# Mutations in a minibinder directed at MsrB

A loop tryptophan, the largest side chain at the site, distinguishes the surface examined here on peptide methionine sulfoxide reductase MsrB from Cellvibrio japonicus. The site also offers phenylalanines, histidines, arginines and a methionine, spread over strands and loops.

Target sequence: MSDNEKFNDALWREKLTPEQYRICREKGTERPFTGEYWQEFRPGRYHCRCCGELLFDADTKFDAGCGWPSFYTPATKTAVREQLDTSHGMYRTEVLCRRCDCHLGHVFTDGPEPTGLRYCINSASIVLDSEQVSFTPSTL

Starting sequence of the 73-residue helical binder: DKEEKYLKKFSKRMVKKYGKKMLDFLQTKEGKDLIYDIFAILGGNPSDEDEEKLFAKYLKKNPNNPLRDLVLQ

The predicted pose of the binder on its target:
């Protein structure tokens, strides 16, 4: 059995926009200050754009001033996988969705308490499910 | 405004390292985009050494960049 039967690359190319594919599957980085979520602070949960796995909670999102959504911890201990990234001749820690290996971004050690970590995440790799309480504003 | 101050500081260093021809490039959209790409790769808190290494690498990779020869030394 080929890996294509589990996570078919042709399926990702159909489901994702070209920019989402470049980021999620080809490890690209979105331009700072252009993503959907860099100024987004509504409550809710962020899921993997590719496979839908829960990755981050809005409660851990903070304004890093860097032009990307930033979180100080994943939603669960098993949400993400980390690996050494020596691309571009530098030493970084890549963050991936543990379930489907969607490229999410990188984690740095210059983050706020309680963790000291900054998960610097591409908006194109995540989808906010803002769990709004449904209410209708007064119509008069 | 941290990002604009970073852009100016980075540009000054690259002009000092590579000469005045670099100034024209760094004032273009393409030049500013490259500076922001380096900012992204380095996580928004770059060291001078990593910036210069990555800047040179990107210019070397672009065959249409007229400044490529300045960084190939």
């Amino acid at each position: 059995m080929s890996d294509n039967e589990k996570f078919n690359d042709a399926l990702w190319r159909e489901k994702l926009t070209p920019e989402q594919y470049r980021i999620c599957r080809e490890k690209g980085t979105e331009r700072p200050f252009t993503g959907e979520y860099w100024q987004e602070f509504r409550p809710g949960r962020y899921h993997c754009r590719c496979c839908g796995e829960l990755l981050f909670d809005a409660d851990t999102k903070f304004d890093a001033g860097c032009g990307w959504p930033s979180f100080y911890t994943p939603a669960t201990k098993t949400a993400v996988r980390e690996q050494l990234d020596t691309s571009h001749g530098m030493y970084r820690t890549e963050v991936l969705c543990r379930r489907c290996d969607c490229h999410l971004g990188h984690v740095f050690t210059d983050g706020p308490e309680p963790t000291g970590l900054r998960y610097c995440i591409n908006s194109a790799s995540i989808v906010l499910d803002s769990e709004q309480v449904s209410f209708t504003p007064s119509t008069l | 405004d941290k990002e604009e101050k970073y852009l100016k500081k980075f540009s000054k260093r690259m002009v000092k390292k590579y000469g005045k021809k670099m100034l024209d490039f760094l004032q273009t959209k393409e030049g500013k985009d490259l500076i922001y790409d380096i900012f992204a790769i380095l996580g928004g808190n770059p060291s001078d050494e990593d910036e210069e290494k990555l800047f040179a690498k990107y210019l070397k990779k672009n065959p249409n960049n007229p400044l490529r020869d300045l960084v190939l030394q």

All structures and outcomes described here are computed, and none has been checked by experiment. Each variant is built on and compared with the baseline, the best design up to that point. The first baseline is the starting design, which cannot be placed on the target with confidence.

## N45I

N45I replaces a polar asparagine in a binder loop with a branched hydrocarbon; Asn45 has no assignable target partners. The variant ranks worse and is dropped. Its placement is also uncertain, so contacts cannot explain the result.

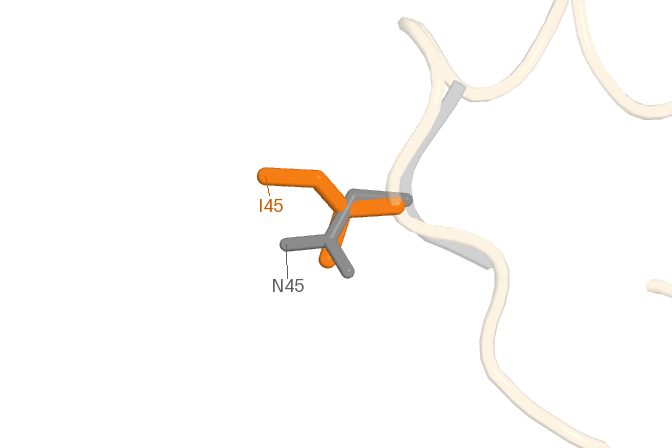
N45I is shown with the old binder laid onto the new pose, the old side chain gray and the new one orange; target residues, blue in close-ups, are too distant to be drawn. Only one of the repeated predictions is pictured each time, with dashes for its possible hydrogen bonds; the text counts only contacts that most of the models share.

## A40F

A40F puts an aromatic ring on binder helix 3 in place of the small Ala40, whose contacts are likewise unknown. Predicted affinity falls, and alanine stays. No reliable pose emerges to show why, although the added bulk may be hard to accommodate.

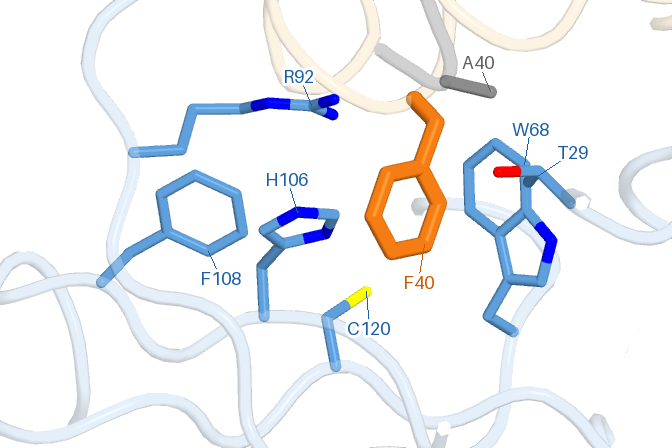
A40F is shown with target Thr29, Trp68, Arg92, His106, Phe108 and Cys120.

## Y36F

Y36F removes the hydroxyl from Tyr36, another helix 3 residue without defined partners. The variant ranks slightly better and becomes the baseline.

The binder now has a defined pose, with Phe36 against target Arg31 and Pro32. A proline ring and the hydrocarbon stem of an arginine both suit an aromatic face. The less polar ring may settle there more readily in this sequence, but the small margin implies no strong preference.

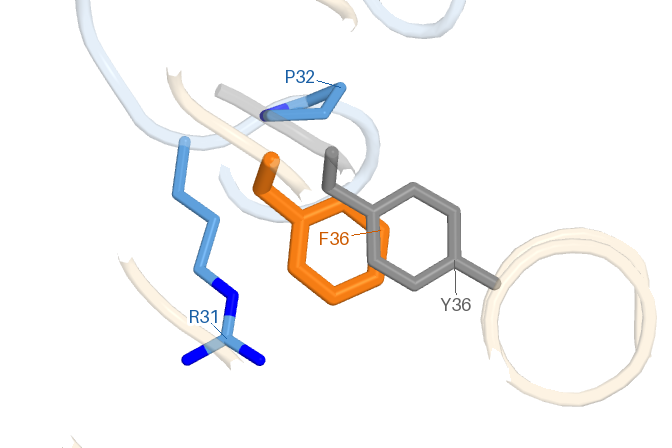
Y36F is shown beside target Arg31 and Pro32.

## F36G, I41T, L42V and Y58N

F36G removes the ring lying on target Arg31 and Pro32. I41T alters a residue that rests on target His88 and makes a backbone hydrogen bond to Arg92. L42V shortens the side chain meeting target Met90, and Y58N replaces a helix 4 tyrosine that hydrogen-bonds to His88.

The combination is computed to be unfavorable and is discarded. The binder loses its defined placement. Glycine could both remove packing and loosen helix 3, but no single mutation can be blamed.

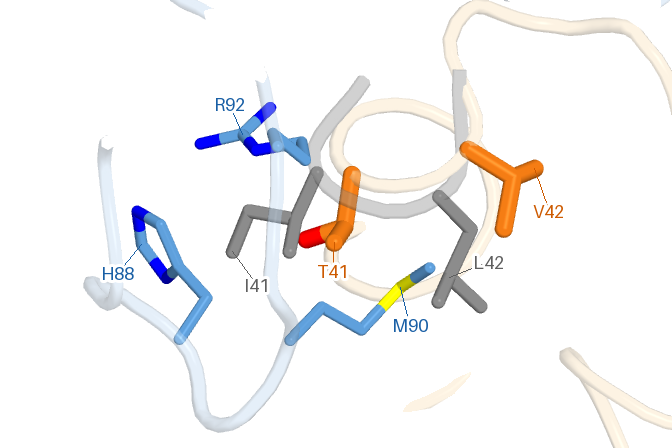
I41T and L42V are shown with target His88, Met90 and Arg92.

## N45S

N45S shortens the binder's loop residue Asn45, which only grazes target Asp110. Predicted affinity is essentially unchanged, and the baseline keeps asparagine.

Ser45 brushes target Asp110 and Arg118. Elsewhere, binder Lys2 gains packing on target Trp38 while binder Leu42 leaves target Met90, changes that may roughly cancel.

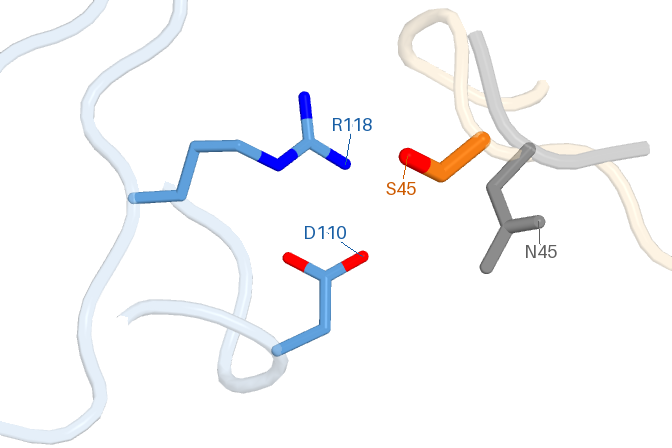
N45S is shown with target Asp110 and Arg118.

## K2E, K32I, F39I and A40G

K2E reverses the charge of a helix 1 lysine lying on target Phe33, and K32I replaces a lysine that just reaches target Arg31. F39I removes a ring that contacts target Pro32, Phe33, Cys66 and Trp68, while A40G deletes a methyl group beside target Thr29 and Trp68.

This variant ranks worse, leaving the baseline in place. No dependable pose remains. Reduced nonpolar packing and a more flexible helix 3 are plausible causes, though the mutations' effects cannot be separated.

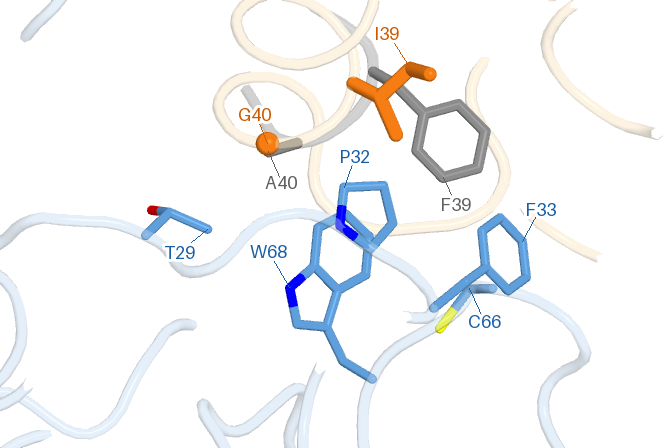
F39I and A40G are shown with target Thr29, Pro32, Phe33, Cys66 and Trp68.

## K2E, F36Y, F39M and I41P

K2E again changes the lysine on target Phe33, and F36Y restores the hydroxyl near target Arg31 and Pro32. F39M substitutes a flexible thioether for the ring on target Pro32, Phe33, Cys66 and Trp68. I41P replaces the isoleucine that engages target His88 and Arg92.

Predicted affinity falls, and the set is not kept. The binder's position becomes uncertain. Proline lacks an amide hydrogen and could distort the backbone that meets Arg92, although it is not tested alone.

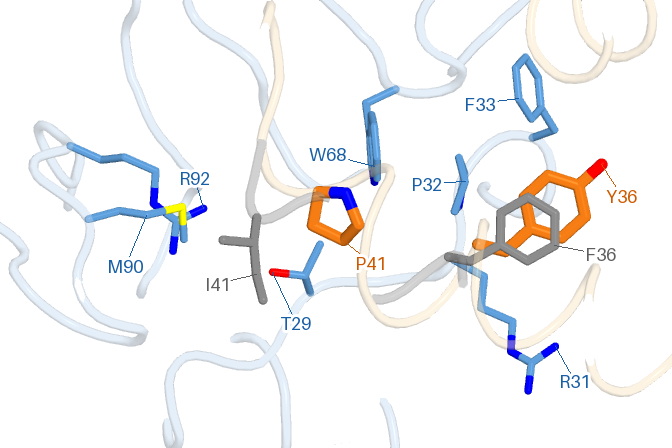
I41P and F36Y are shown with target residues including Arg31, Pro32, Met90 and Arg92.

## F36Y, F39M, I41T and Y58M

F36Y and F39M again alter the two rings flanking target Pro32. I41T introduces a hydroxyl at the position contacting target His88 and Arg92, and Y58M removes the tyrosine that hydrogen-bonds to His88.

Together they are computed to be unfavorable, so the baseline stands. The variant has no trustworthy pose. Losing the Tyr58 bond may contribute, but that inference is confounded by the helix 3 mutations.

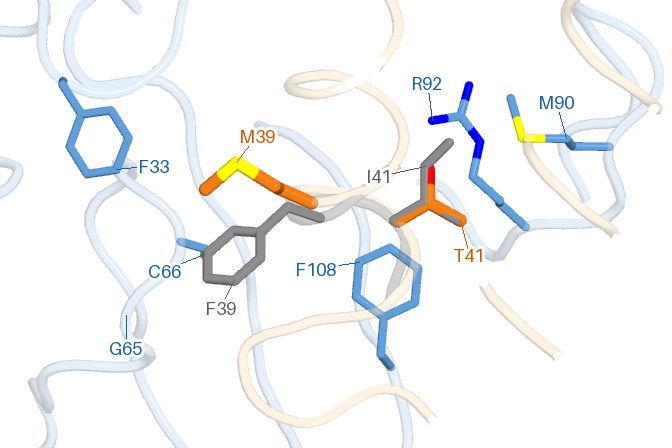
F39M and I41T are shown, with the old binder laid onto the new pose, among target residues including Phe33, Cys66, Met90 and Arg92.

## F39M

F39M alone replaces the binder ring that contacts target Pro32, Phe33, Cys66 and Trp68. The variant ranks about level with the baseline and is not adopted.

Met39 retains Pro32 and Phe33 in a shifted pose. Binder Glu3 now meets target Arg31, binder Glu30 hydrogen-bonds to target His88, and binder Asp37 lies against target Met90. In exchange, the binder gives up its Asp33 salt bridge to Arg31, its Ala40 packing on Thr29 and its Ile41 packing on His88. The ring appears replaceable, perhaps because the new contacts compensate.

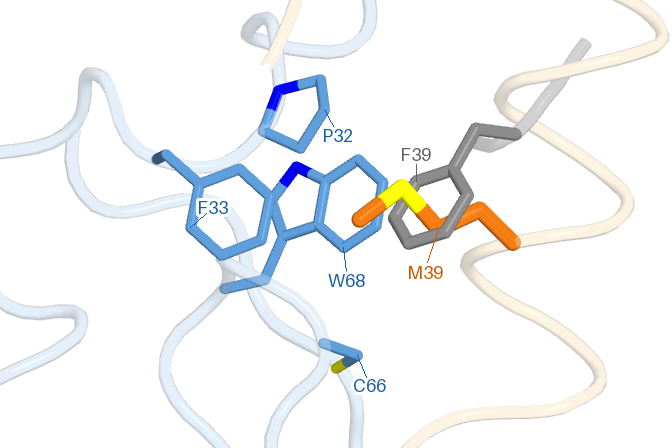
F39M is shown with target Pro32, Phe33, Cys66 and Trp68.

## I41D

I41D places a carboxylate where binder Ile41 rests on target His88 and forms a backbone hydrogen bond to Arg92. Predicted affinity falls slightly, and isoleucine is retained. The pose is no longer well defined. A charged residue with low helix propensity may support this end of helix 3 poorly, despite the nearby arginine.

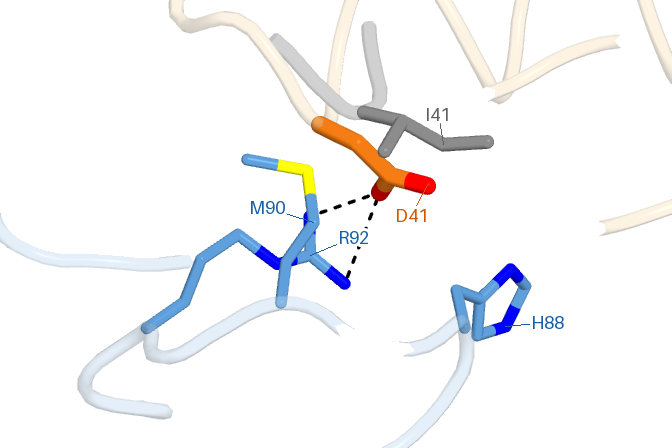
I41D is shown with target His88, Met90 and Arg92.

## K2Q, Y6M, G43N and N45S

In binder helix 1, K2Q neutralizes the lysine on target Phe33, and Y6M replaces a tyrosine with no consistent target partner. In the loop, G43N adds a side chain to a glycine that makes a backbone hydrogen bond to target Arg118, and N45S trims the residue skimming target Asp110.

Predicted affinity rises sharply, and all four mutations enter the baseline.

The pose shifts, with Gln2 and Met6 both against target Phe33. Asn43 contacts target Thr29 and hydrogen-bonds to His106, while binder Ser45 and Pro46 lie on target Phe108. New backbone hydrogen bonds join binder Leu42 to target Arg92 and binder Gly44 to target Arg118. Binder Phe39 leaves target Phe33, Cys66 and Trp68.

A closer fit between the binder loop and the target strands probably outweighs that loss. N45S was neutral alone, so the gain seems to require at least one of the other mutations.

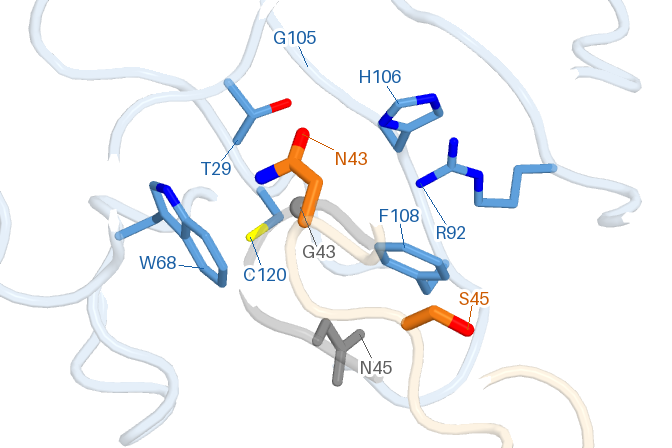
G43N and N45S are shown, with the old binder laid onto the new pose, among target residues including Thr29, Arg92, His106 and Phe108.

## Q2I, M6V and G44H

Q2I and M6V put beta-branched residues at two helix 1 positions touching target Phe33. G44H adds an imidazole to the loop glycine that forms a backbone hydrogen bond with target Arg118.

The variant ranks far worse and is set aside. It cannot be positioned reliably. The loop may need glycine's small size and backbone freedom, or branching may weaken helix 1; this variant does not distinguish the two.

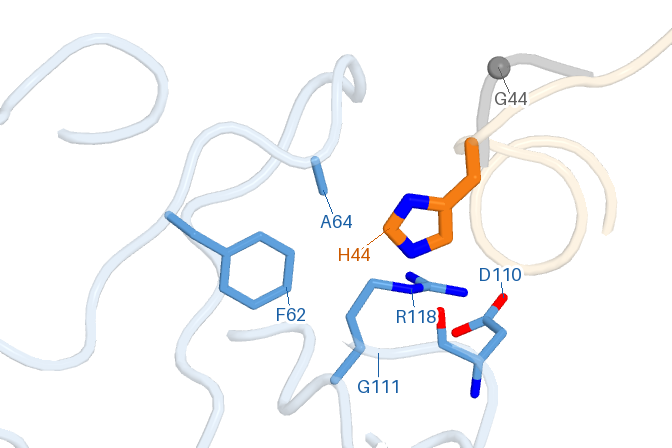
G44H is shown, with the old binder laid onto the new pose, near target Phe62, Ala64, Asp110, Gly111 and Arg118.

## D50I

D50I exchanges the helix 4 aspartate lying against target Met90 for a hydrophobic residue. The mutation is computed to be unfavorable, and Asp50 stays.

Ile50 still contacts Met90. Binder Asp33 gains packing on target Arg31, but binder Pro46 separates from target Phe108. An apparently better chemical match for methionine may therefore come at the expense of the loop's seating.

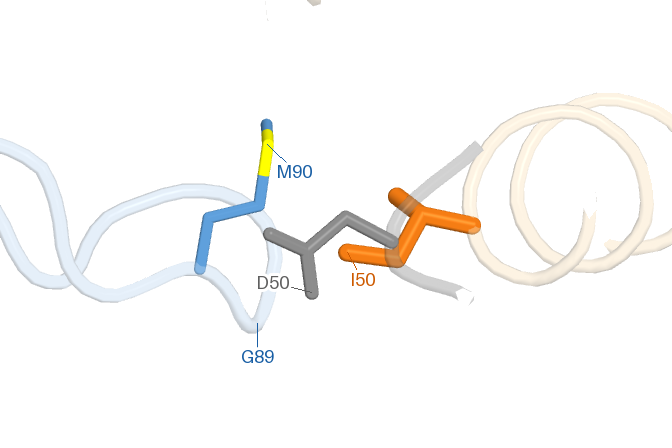
D50I is shown with target Gly89 and Met90.

## F36Y, F39M and I41T

F36Y, F39M and I41T all alter binder helix 3. In the current baseline, Phe36 touches target Arg31, Phe39 touches target Pro32, and Ile41 rests on target His88 with a backbone hydrogen bond to Arg92.

The variant ranks better, and all three mutations are carried forward.

Tyr36 covers both Arg31 and Pro32, while Met39 and Thr41 preserve their predecessors' contacts. Binder Asn43 additionally packs against target His106, suggesting a subtly improved fit that no single mutation can claim. The same trio ranked worse earlier alongside Y58M. Either the retained Tyr58 or the intervening helix 1 and loop mutations could account for the difference.

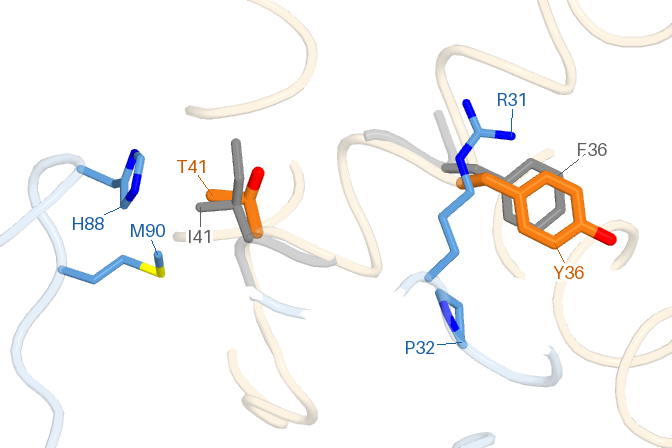
I41T and F36Y are shown with target Arg31, Pro32, His88 and Met90.

## N43L

N43L substitutes a similarly sized hydrocarbon for the binder amide that lies against target Thr29 and His106 and hydrogen-bonds to the latter. Predicted affinity falls steeply, so asparagine remains.

The variant has no well-supported pose. Leucine's side chain cannot hydrogen-bond, and because the mutation stands alone, it suggests that this spot rewards polar pairing over simple filling.

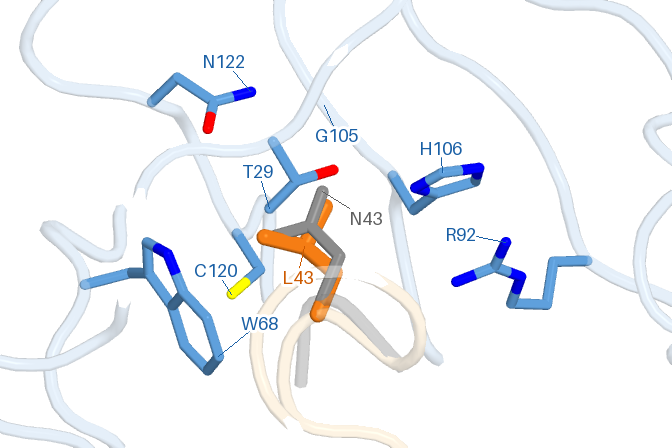
N43L is shown with target residues including Thr29, Trp68, His106, Cys120 and Asn122.

## D48E

D48E lengthens an acidic helix 4 side chain that has no persistent contact with the target. The mutation is computed to be slightly favorable and joins the baseline.

Glu48 also lacks a steady partner, so contacts do not explain the gain. Glutamate's greater helix propensity is one possibility.

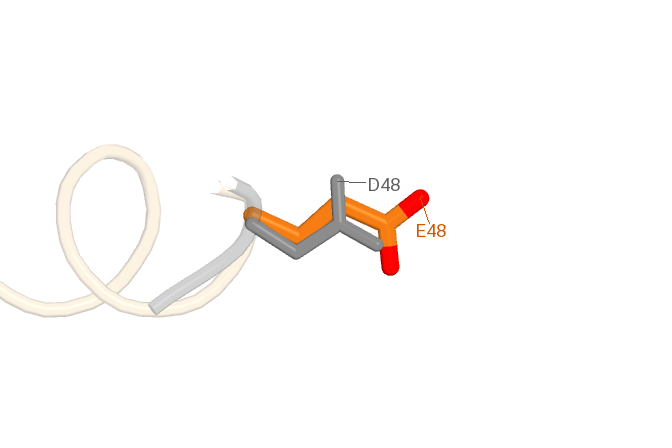
D48E is shown with no target residue near enough to be drawn.

## The resulting design

The best design overall has this sequence: DQEEKMLKKFSKRMVKKYGKKMLDFLQTKEGKDLIYDIMATLNGSPSEEDEEKLFAKYLKKNPNNPLRDLVLQ

It carries K2Q, Y6M, F39M, I41T, G43N, N45S and D48E, with position 36 back at tyrosine. It ranks far better than the starting design, and its interface is predicted with moderate confidence.

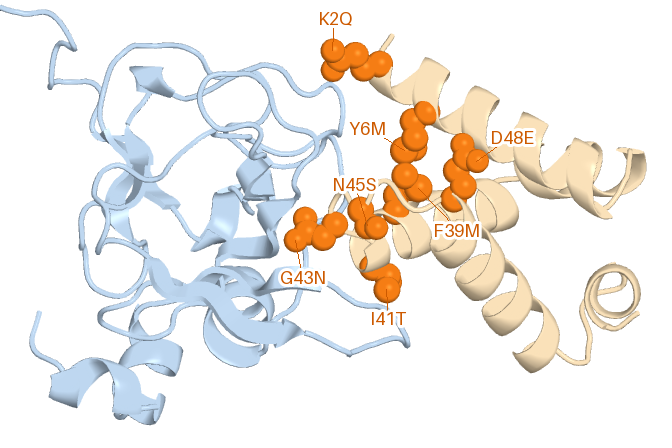
The final complex is shown with the target pale blue, the binder pale orange and side chains that differ from the start as orange spheres.

## What the predictions favor

The predictions favor a binder whose helix 3 end and following loop fit against the target strands. Backbone hydrogen bonds link binder Ala40 to target Thr29, Thr41 and Leu42 to target Arg92, and Gly44 to target Arg118. The clearest side-chain preference is at binder position 43, where a compact amide pairs with target His106. Small residues at 40 and 44 and an uncharged one at 41, beside target His88, are consistent with this fit.

Packing surrounds this polar center. Binder Ser45 and Pro46 cover target Phe108; binder Leu42, Asp50 and Leu54 meet target Met90; and binder Gln2, Glu3 and Met6 gather on target Phe33, with Gln2 also hydrogen-bonding to target Asp63. An aromatic ring at binder position 36 and a nonpolar side chain at 39 suit the target's Arg31–Pro32 segment, where binder Asp33 and Asp37 form salt bridges to the arginine. Packing on the conspicuous target Trp68 appears dispensable.

In the backgrounds tested, the predictions disfavor leucine at binder position 43 most strongly, then phenylalanine at 40 and isoleucine at 45 or 50, and aspartate at 41 only slightly. Glycine or proline within helix 3, beta-branching at 2 and 6, bulk at 44, glutamate at 2 and replacement of Tyr58 also merit caution, although that evidence comes only from combined mutations.